# An antibody Fv against an Acetobacter DUF2442 protein

The surface this Fv covers is a mixture of helix, strand and loop, with hydrophobic side chains lying among several acidic ones. It belongs to a DUF2442 domain-containing protein from Acetobacter, and the sequence used may be just one domain of it. Nothing here comes from a binding measurement; every structure and outcome is predicted.

Target: MANDMNYQTAREADTLHRATVPHAVSARLIRARRALHVTLSNGVEMSVPVDLLQDLHGASLNDLAKIEITPLGNGLHWPRLDADVLVEGLIAEISQKGCTSG

Starting Fv: VH: EVQLVESGGGLVQPGKSLKLSCEASGFPLVLYSFHWVRQAPGRGLESVAYISTKGRKKKYADAVKGRFTVSRDNAKNLLFLQMNILKSEDTAMYYCARLFMNMDYWGQGTMVTVSS VL: DIQMTQSPSSLPASLGDRVTINCQASQDIGNYLNWYQQKPGKAPKLLIYYLNRLEDGVPSRFSGSGSGRDSSFTISSLESEDIGSYYCQQYYGGETTFGPGTKLEIK

A model of the two together, with the target as the first chain:
Amino acid sequence: MANDMNYQTAREADTLHRATVPHAVSARLIRARRALHVTLSNGVEMSVPVDLLQDLHGASLNDLAKIEITPLGNGLHWPRLDADVLVEGLIAEISQKGCTSG
Amino acid sequence: EVQLVESGGGLVQPGKSLKLSCEASGFPLVLYSFHWVRQAPGRGLESVAYISTKGRKKKYADAVKGRFTVSRDNAKNLLFLQMNILKSEDTAMYYCARLFMNMDYWGQGTMVTVSS
Amino acid sequence: DIQMTQSPSSLPASLGDRVTINCQASQDIGNYLNWYQQKPGKAPKLLIYYLNRLEDGVPSRFSGSGSGRDSSFTISSLESEDIGSYYCQQYYGGETTFGPGTKLEIK
């Protein structure tokens, strides 16, 4: 298994990517606050009101609660909404607002 | 720096077609959904097309359904609006606006004039 | 579709005035409302989002208020750079519509 050159090469590439780019390790809906809570591989936690994410606005709590993390951890998918939010996008938007807010 | 640049506008006759482009720089296009928003001379703003980050969801204003098609090429950072069967009512400045939380960046627009 | 109206359609005002622009939706849209400024010859610029939150870099003299179907946008003390058109935008229910706009002019 681990000695297959194609499999070993794929695992090494995935490991390097995960080591160099933060990715989601958990994502959940906090129902009481209607907020998306994401924990990244570097330990950073983000909480974003879902009503500010215009691709998710107006959705029911049950549909919002069903969240899938992509295999590389680089995306969040809501299967009941067919909606996608990339982790890089969340980081960029929070960083931009944080830098602007100073 | 974040920039959006629309192109492909011009003068066309009614019933003809035109394809608009929006080129993004300073950010990966795939991170954002987009609207095409138009503004007729001296008039207000109207969203005519929406496209999700991966292009799986598309929405259109009633006035352009069946005539306009939005698409994107995320690898090339390009967004498109194919406009078929153009009418004089389609005369407007056309903007692309990126969307994540809000429509925070807009291009400067490309003018489309439909006149015989 | 959710229809949006704005009042007044044109608003002449003096420097230093408190200016209020109203926006009405055809149904309850909660807090899913933004305000944009469009200066002559320029693309719109986001000022206020989610009813009353100020976009980063926007002066504190701008504010939003309201609820449900009725929203207001206020400039506490008008400055010459505030000339332009102002638009509300609803984004309730997966679709977005803009109000017809208010043209703000300095007298």

Binder residues are marked HC for the heavy chain or LC for the light chain, and unmarked residues belong to the target. Numbering runs sequentially along each chain. Each design is built on the incumbent, the best design so far, and compared with it.

## CDR-H3 and the heavy-chain loops beside it

Design 1 is HC L99K, and predicted recognition of the target is much poorer. HC L99, in CDR-H3, packs against Q54, whereas with lysine the model finds no reliable binding arrangement. D55 is nearby, so a positive charge might look attractive, but the site probably favors a compact nonpolar side chain.

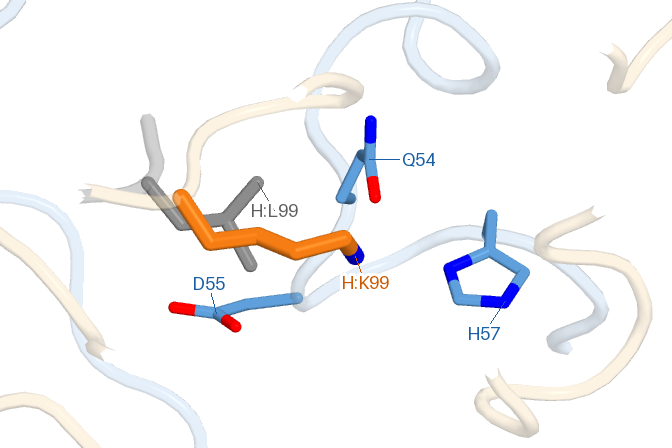
HC L99K laid onto the earlier pose beside Q54, D55 and H57, with the old side chain gray, the new one orange and target residues blue. The close-ups each come from a single predicted structure, whose polar contacts are dashed; the text counts only contacts that most of the models share.

The predicted effect of design 2, HC L31N/R56Y, is weaker binding. In CDR-H1, HC L31 rests on L86, E88 and G89, and asparagine keeps only G89. In CDR-H2, HC R56 forms salt bridges with D82 and D84, while tyrosine merely grazes D82. Nonpolar packing and charge pairing are lost together, and either could account for the decline.

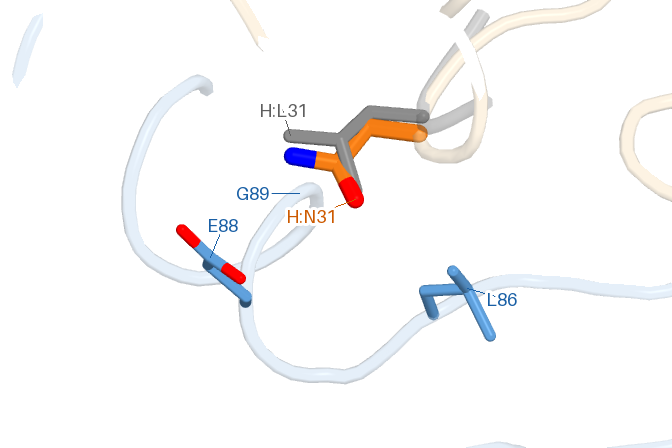
HC L31N with L86, E88 and G89.

Design 3, HC P28L/Y32R, is computed to be strongly unfavorable for binding. In CDR-H1, HC P28 only brushes E88, but HC Y32 both packs on E93 and hydrogen bonds to it. The variant cannot be placed with confidence. Arginine could in principle pair with E93, yet it may be a poor substitute for the ring, and removing proline may also loosen the loop.

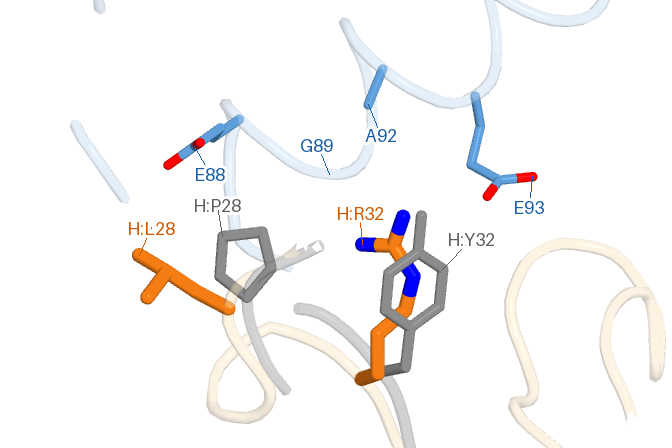
HC P28L/Y32R laid onto the earlier pose, with E88, G89, A92 and E93.

When HC L31F/R98N is introduced in design 4, the predicted complex is far weaker. It has no dependable pose. Phenylalanine keeps HC position 31 hydrophobic but may be the wrong shape for the surface around G89. Asparagine, meanwhile, cannot reproduce the salt bridge from HC R98 in CDR-H3 to E93.

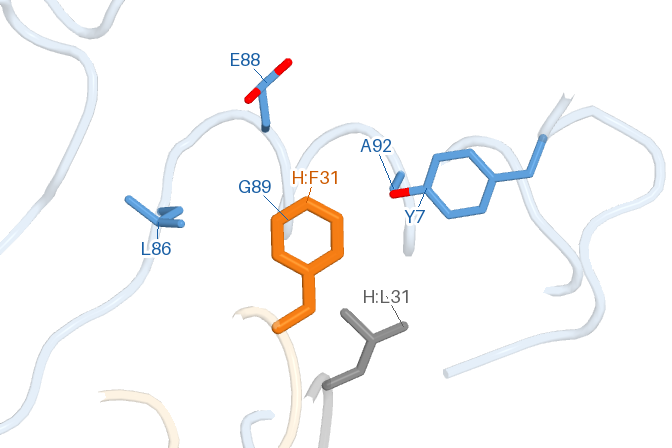
HC L31F with Y7, L86, E88, G89 and A92.

In the modelled complex, design 5, HC L31K/F100M, binds much less favorably than the incumbent. HC F100 lies at the heart of the interface, its ring among L53, V85, G89, L90 and E93, and its backbone hydrogen bonded to that of Q54. No convincing pose survives. Flexible methionine probably fills that space less well, although placing lysine where HC L31 meets L86 could be just as costly.

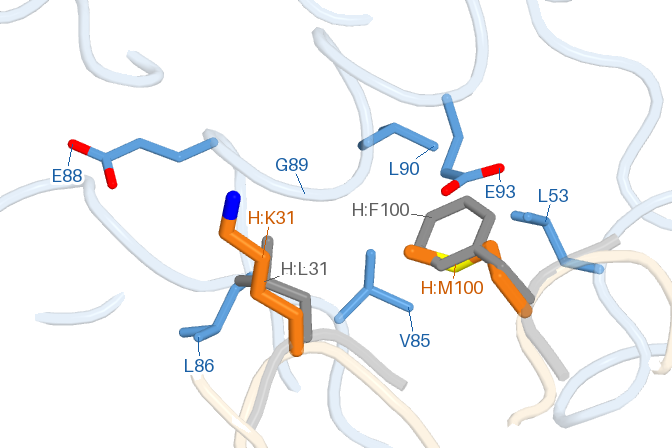
HC L31K/F100M with L53, V85, L86, E88, G89, L90 and E93.

In design 6, HC S33R/M101E, predicted recognition is far poorer. HC S33 in CDR-H1 hydrogen bonds to D55, and HC M101 in CDR-H3 packs on L52 and L53 while making a backbone hydrogen bond to Q54. The variant's placement is uncertain. Arginine may be too long for a site that serine already reaches, and a carboxylate is an unlikely partner for two leucines.

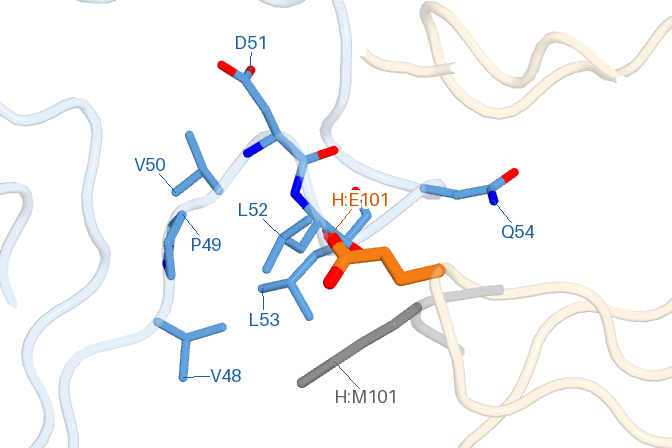
HC M101E laid onto the earlier pose, with the target stretch from V48 to Q54.

## The D51–H57 stretch and the E93 helix

The expected effect of design 7, HC Y50D/LC Y91L, is much weaker binding. HC Y50 in CDR-H2 hydrogen bonds to D55; aspartate loses that bond, makes only glancing contact with Q54 and may be repelled by D55. LC Y91 in CDR-L3 packs on Q54 and H57, and leucine retains only the backbone hydrogen bond to H57.

The changes spread further. The hydrogen bonds from HC S33 to D55 and HC M101 to Q54 disappear, as does the packing of LC Y50 on D51. New contacts with K97, from HC D104 and LC Y49, evidently do not compensate.

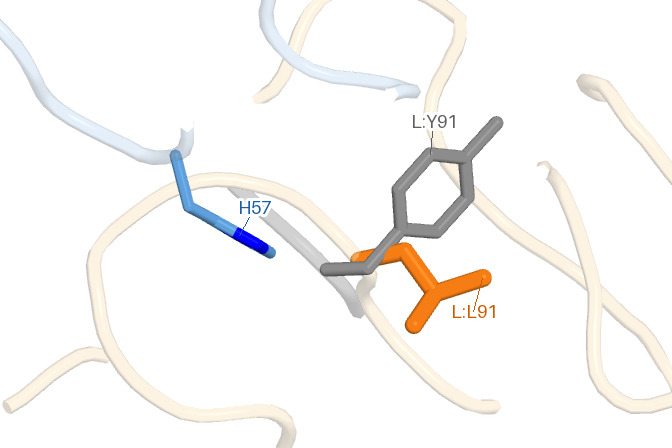
LC Y91L beside H57, with the old binder laid onto the new pose.

Design 8, HC V30N/Y32K, is predicted to be very unfavorable for binding. HC V30 in CDR-H1 normally packs on L86, and HC Y32 on E93, but the model cannot settle on a pose for this pair. Asparagine brings a polar group to a hydrophobic contact, and lysine removes the ring. For a second time, a design offering E93 a positive charge from HC position 32 fares badly, though again with another mutation present.

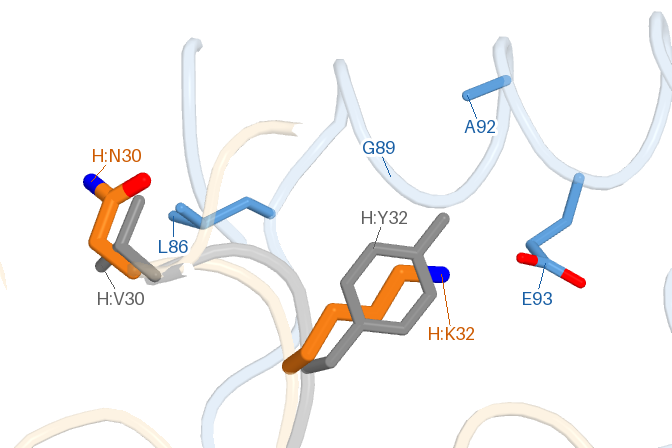
HC V30N/Y32K laid onto the earlier pose, with L86, G89, A92 and E93.

With HC F100T/LC Y50Q introduced in design 9, the computed complex is much weaker. Its geometry is too uncertain to read contacts from. Threonine is presumably too short to span the hollow between L53 and L90, and glutamine takes away the CDR-L2 ring that lies on D51 and L52.

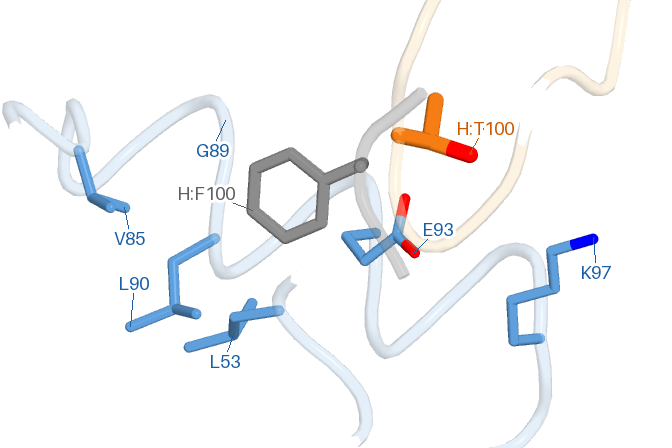
HC F100T with L53, V85, G89, L90, E93 and K97.

Design 10, HC F100Y/LC Y32R, is modelled as binding far less favorably than the incumbent. It too lacks a trustworthy pose. Tyrosine adds only a hydroxyl at HC position 100, but that group may find no partner among the hydrophobic residues. LC Y32 in CDR-L1 hydrogen bonds to D51 and packs on D51 and H57, so its replacement could equally be responsible.

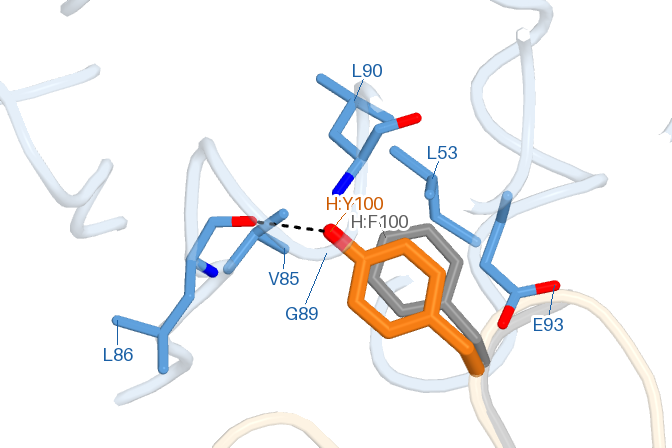
HC F100Y with L53, V85, L86, G89, L90 and E93.

In design 11, HC Y32L/LC Y91L, predicted recognition is again much poorer. The two tyrosines normally lie against E93 and against Q54 and H57, respectively, and without them no clear pose emerges. Leucine preserves hydrophobicity but has neither a flat face nor a hydroxyl. Taken with the arginine and lysine variants, this suggests that HC position 32 may need tyrosine's combination of packing and hydrogen bonding.

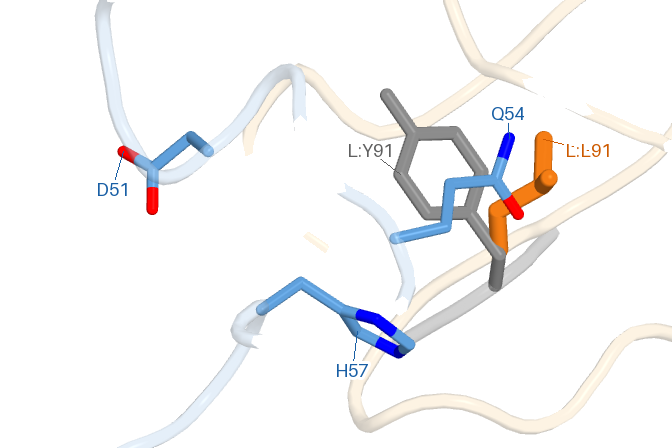
LC Y91L laid onto the earlier pose, with D51, Q54 and H57.

## CDR-H2 at the acidic strand

The predicted effect of design 12, HC K54L, is stronger binding. HC K54 packs on D84 and forms a salt bridge with it, whereas leucine keeps only the packing. The contacts alone do not explain the gain. Perhaps the bridge adds little because HC R56 already pairs with D84, and leucine covers the spot at a lower cost in desolvation and flexibility. This design becomes the incumbent, and HC K54L is carried forward.

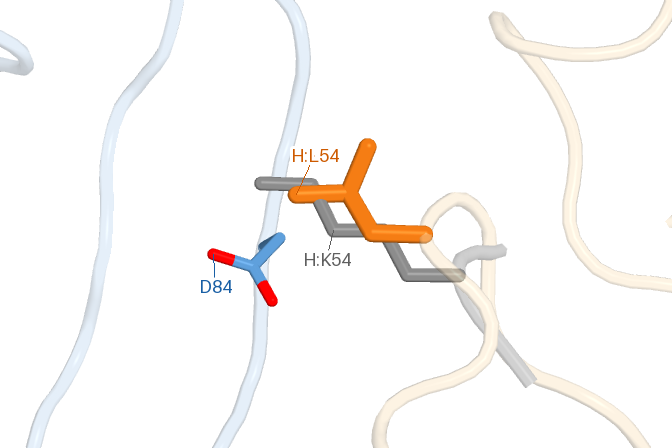
HC K54L with D84.

## The CDR3 loops between Q54 and K97

Design 13, HC L99F, is computed to be highly unfavorable for binding. Leucine's packing on Q54 gives way to a complex with no well-defined pose. Since both a charged chain and an aromatic ring fail here as single mutations, the position seems to depend on leucine's size and shape as well as its hydrophobicity.

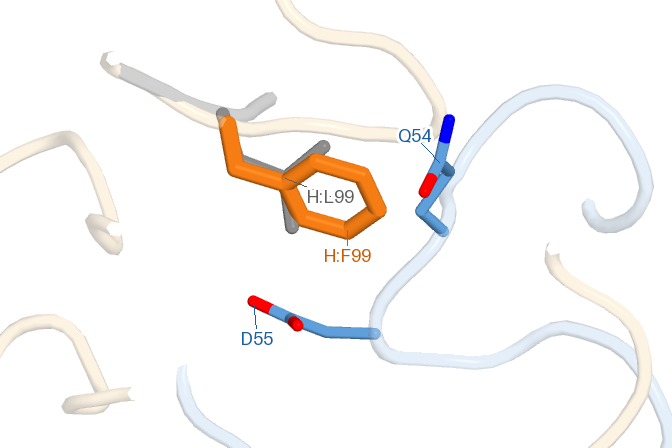
HC L99F laid onto the earlier pose, with Q54 and D55.

When HC D104H is introduced in design 14, the predicted complex is far weaker. In the incumbent, this CDR-H3 aspartate sits close to the like charge of E93 but also forms a salt bridge with K97. Histidine makes no lasting target contact, and the pose shifts. HC S33 gains contacts with Q54 and HC T53 a hydrogen bond to D55, but HC Y32 loses its bond to E93, HC L99 its packing on Q54, and HC F100 its backbone bond to Q54. The aspartate may help hold the loop in position, outweighing any repulsion.

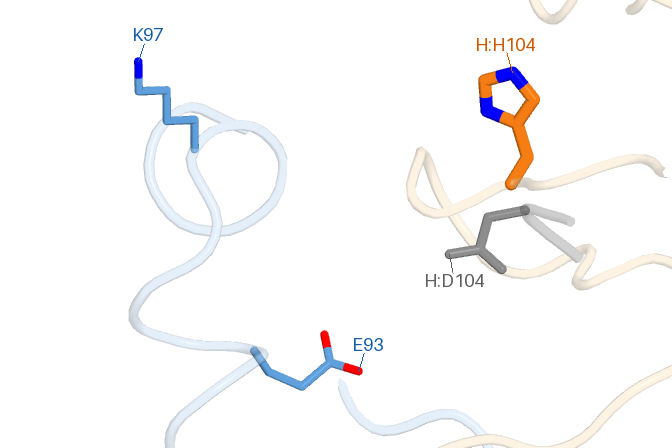
HC D104H with E93 and K97.

In the modelled complex, design 15, HC M101F/LC G93L, binds more favorably than the incumbent. HC M101 packs on L52, L53 and C99. Phenylalanine gives up C99 but keeps both leucines and the backbone bond to Q54, and adds V48, E93 and K97. In CDR-L3, LC G93 hardly reaches H57, whereas leucine makes a backbone hydrogen bond to it and packs on G58.

Elsewhere, HC Y50 now packs on D55 and HC N102 hydrogen bonds to Q54, while the HC F100 backbone bond to Q54 and the LC R53 contact with L52 are lost. Broader packing plausibly explains the gain, but neither mutation is tested alone. Both are kept.

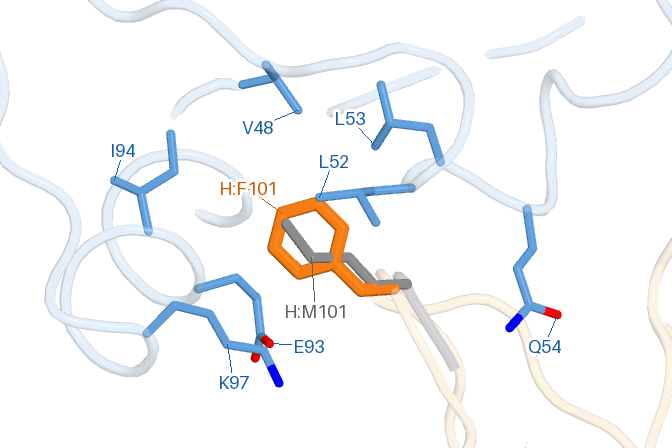
HC M101F with V48, L52, L53, Q54, E93, I94 and K97.

## The interface as a whole

The best design is design 15, carrying HC K54L/M101F and LC G93L. It is predicted to bind much better than the starting Fv, and its interface is modelled with confidence.

Final Fv: VH: EVQLVESGGGLVQPGKSLKLSCEASGFPLVLYSFHWVRQAPGRGLESVAYISTLGRKKKYADAVKGRFTVSRDNAKNLLFLQMNILKSEDTAMYYCARLFFNMDYWGQGTMVTVSS VL: DIQMTQSPSSLPASLGDRVTINCQASQDIGNYLNWYQQKPGKAPKLLIYYLNRLEDGVPSRFSGSGSGRDSSFTISSLESEDIGSYYCQQYYLGETTFGPGTKLEIK

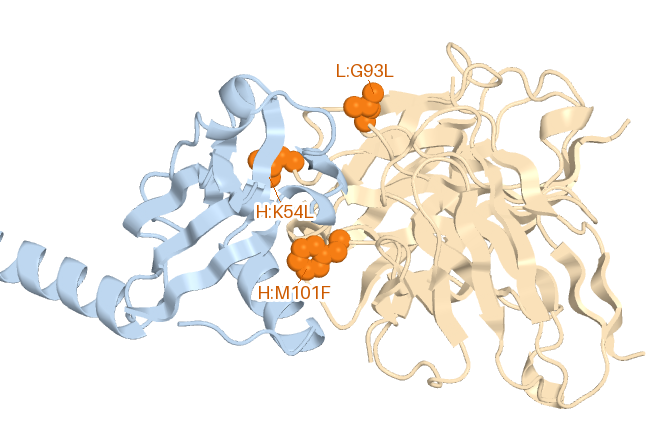
The whole final complex, with the target pale blue, the binder pale orange and side chains that differ from the start as orange spheres.

The predictions favor a hydrophobic CDR-H3 center: leucine at HC 99 against Q54, and phenylalanines at HC 100 and 101 covering V48, L52, L53, V85 and L90. Around it, the best model has aliphatic side chains at HC 30 and 31 on L86, at HC 54 on D84 and at LC 93 on G58. Tyrosines at HC 32, HC 50, LC 32 and LC 50 engage E93, D55 and D51, and LC Y91 lies on Q54. HC R56, HC R98 and LC E55 pair with D84, E93 and K97, respectively.

The clearest changes to avoid, each tested alone, are lysine or phenylalanine at HC 99 and histidine in place of HC D104. Paired mutations also argue, less directly, against replacing HC F100 or the contacting tyrosines, or putting polar groups on the hydrophobic patches. Despite the acidity of this surface, no design that adds a lysine or arginine is predicted to improve binding; the models favor close-fitting nonpolar side chains, with the existing arginines and hydrogen-bonding tyrosines left in place.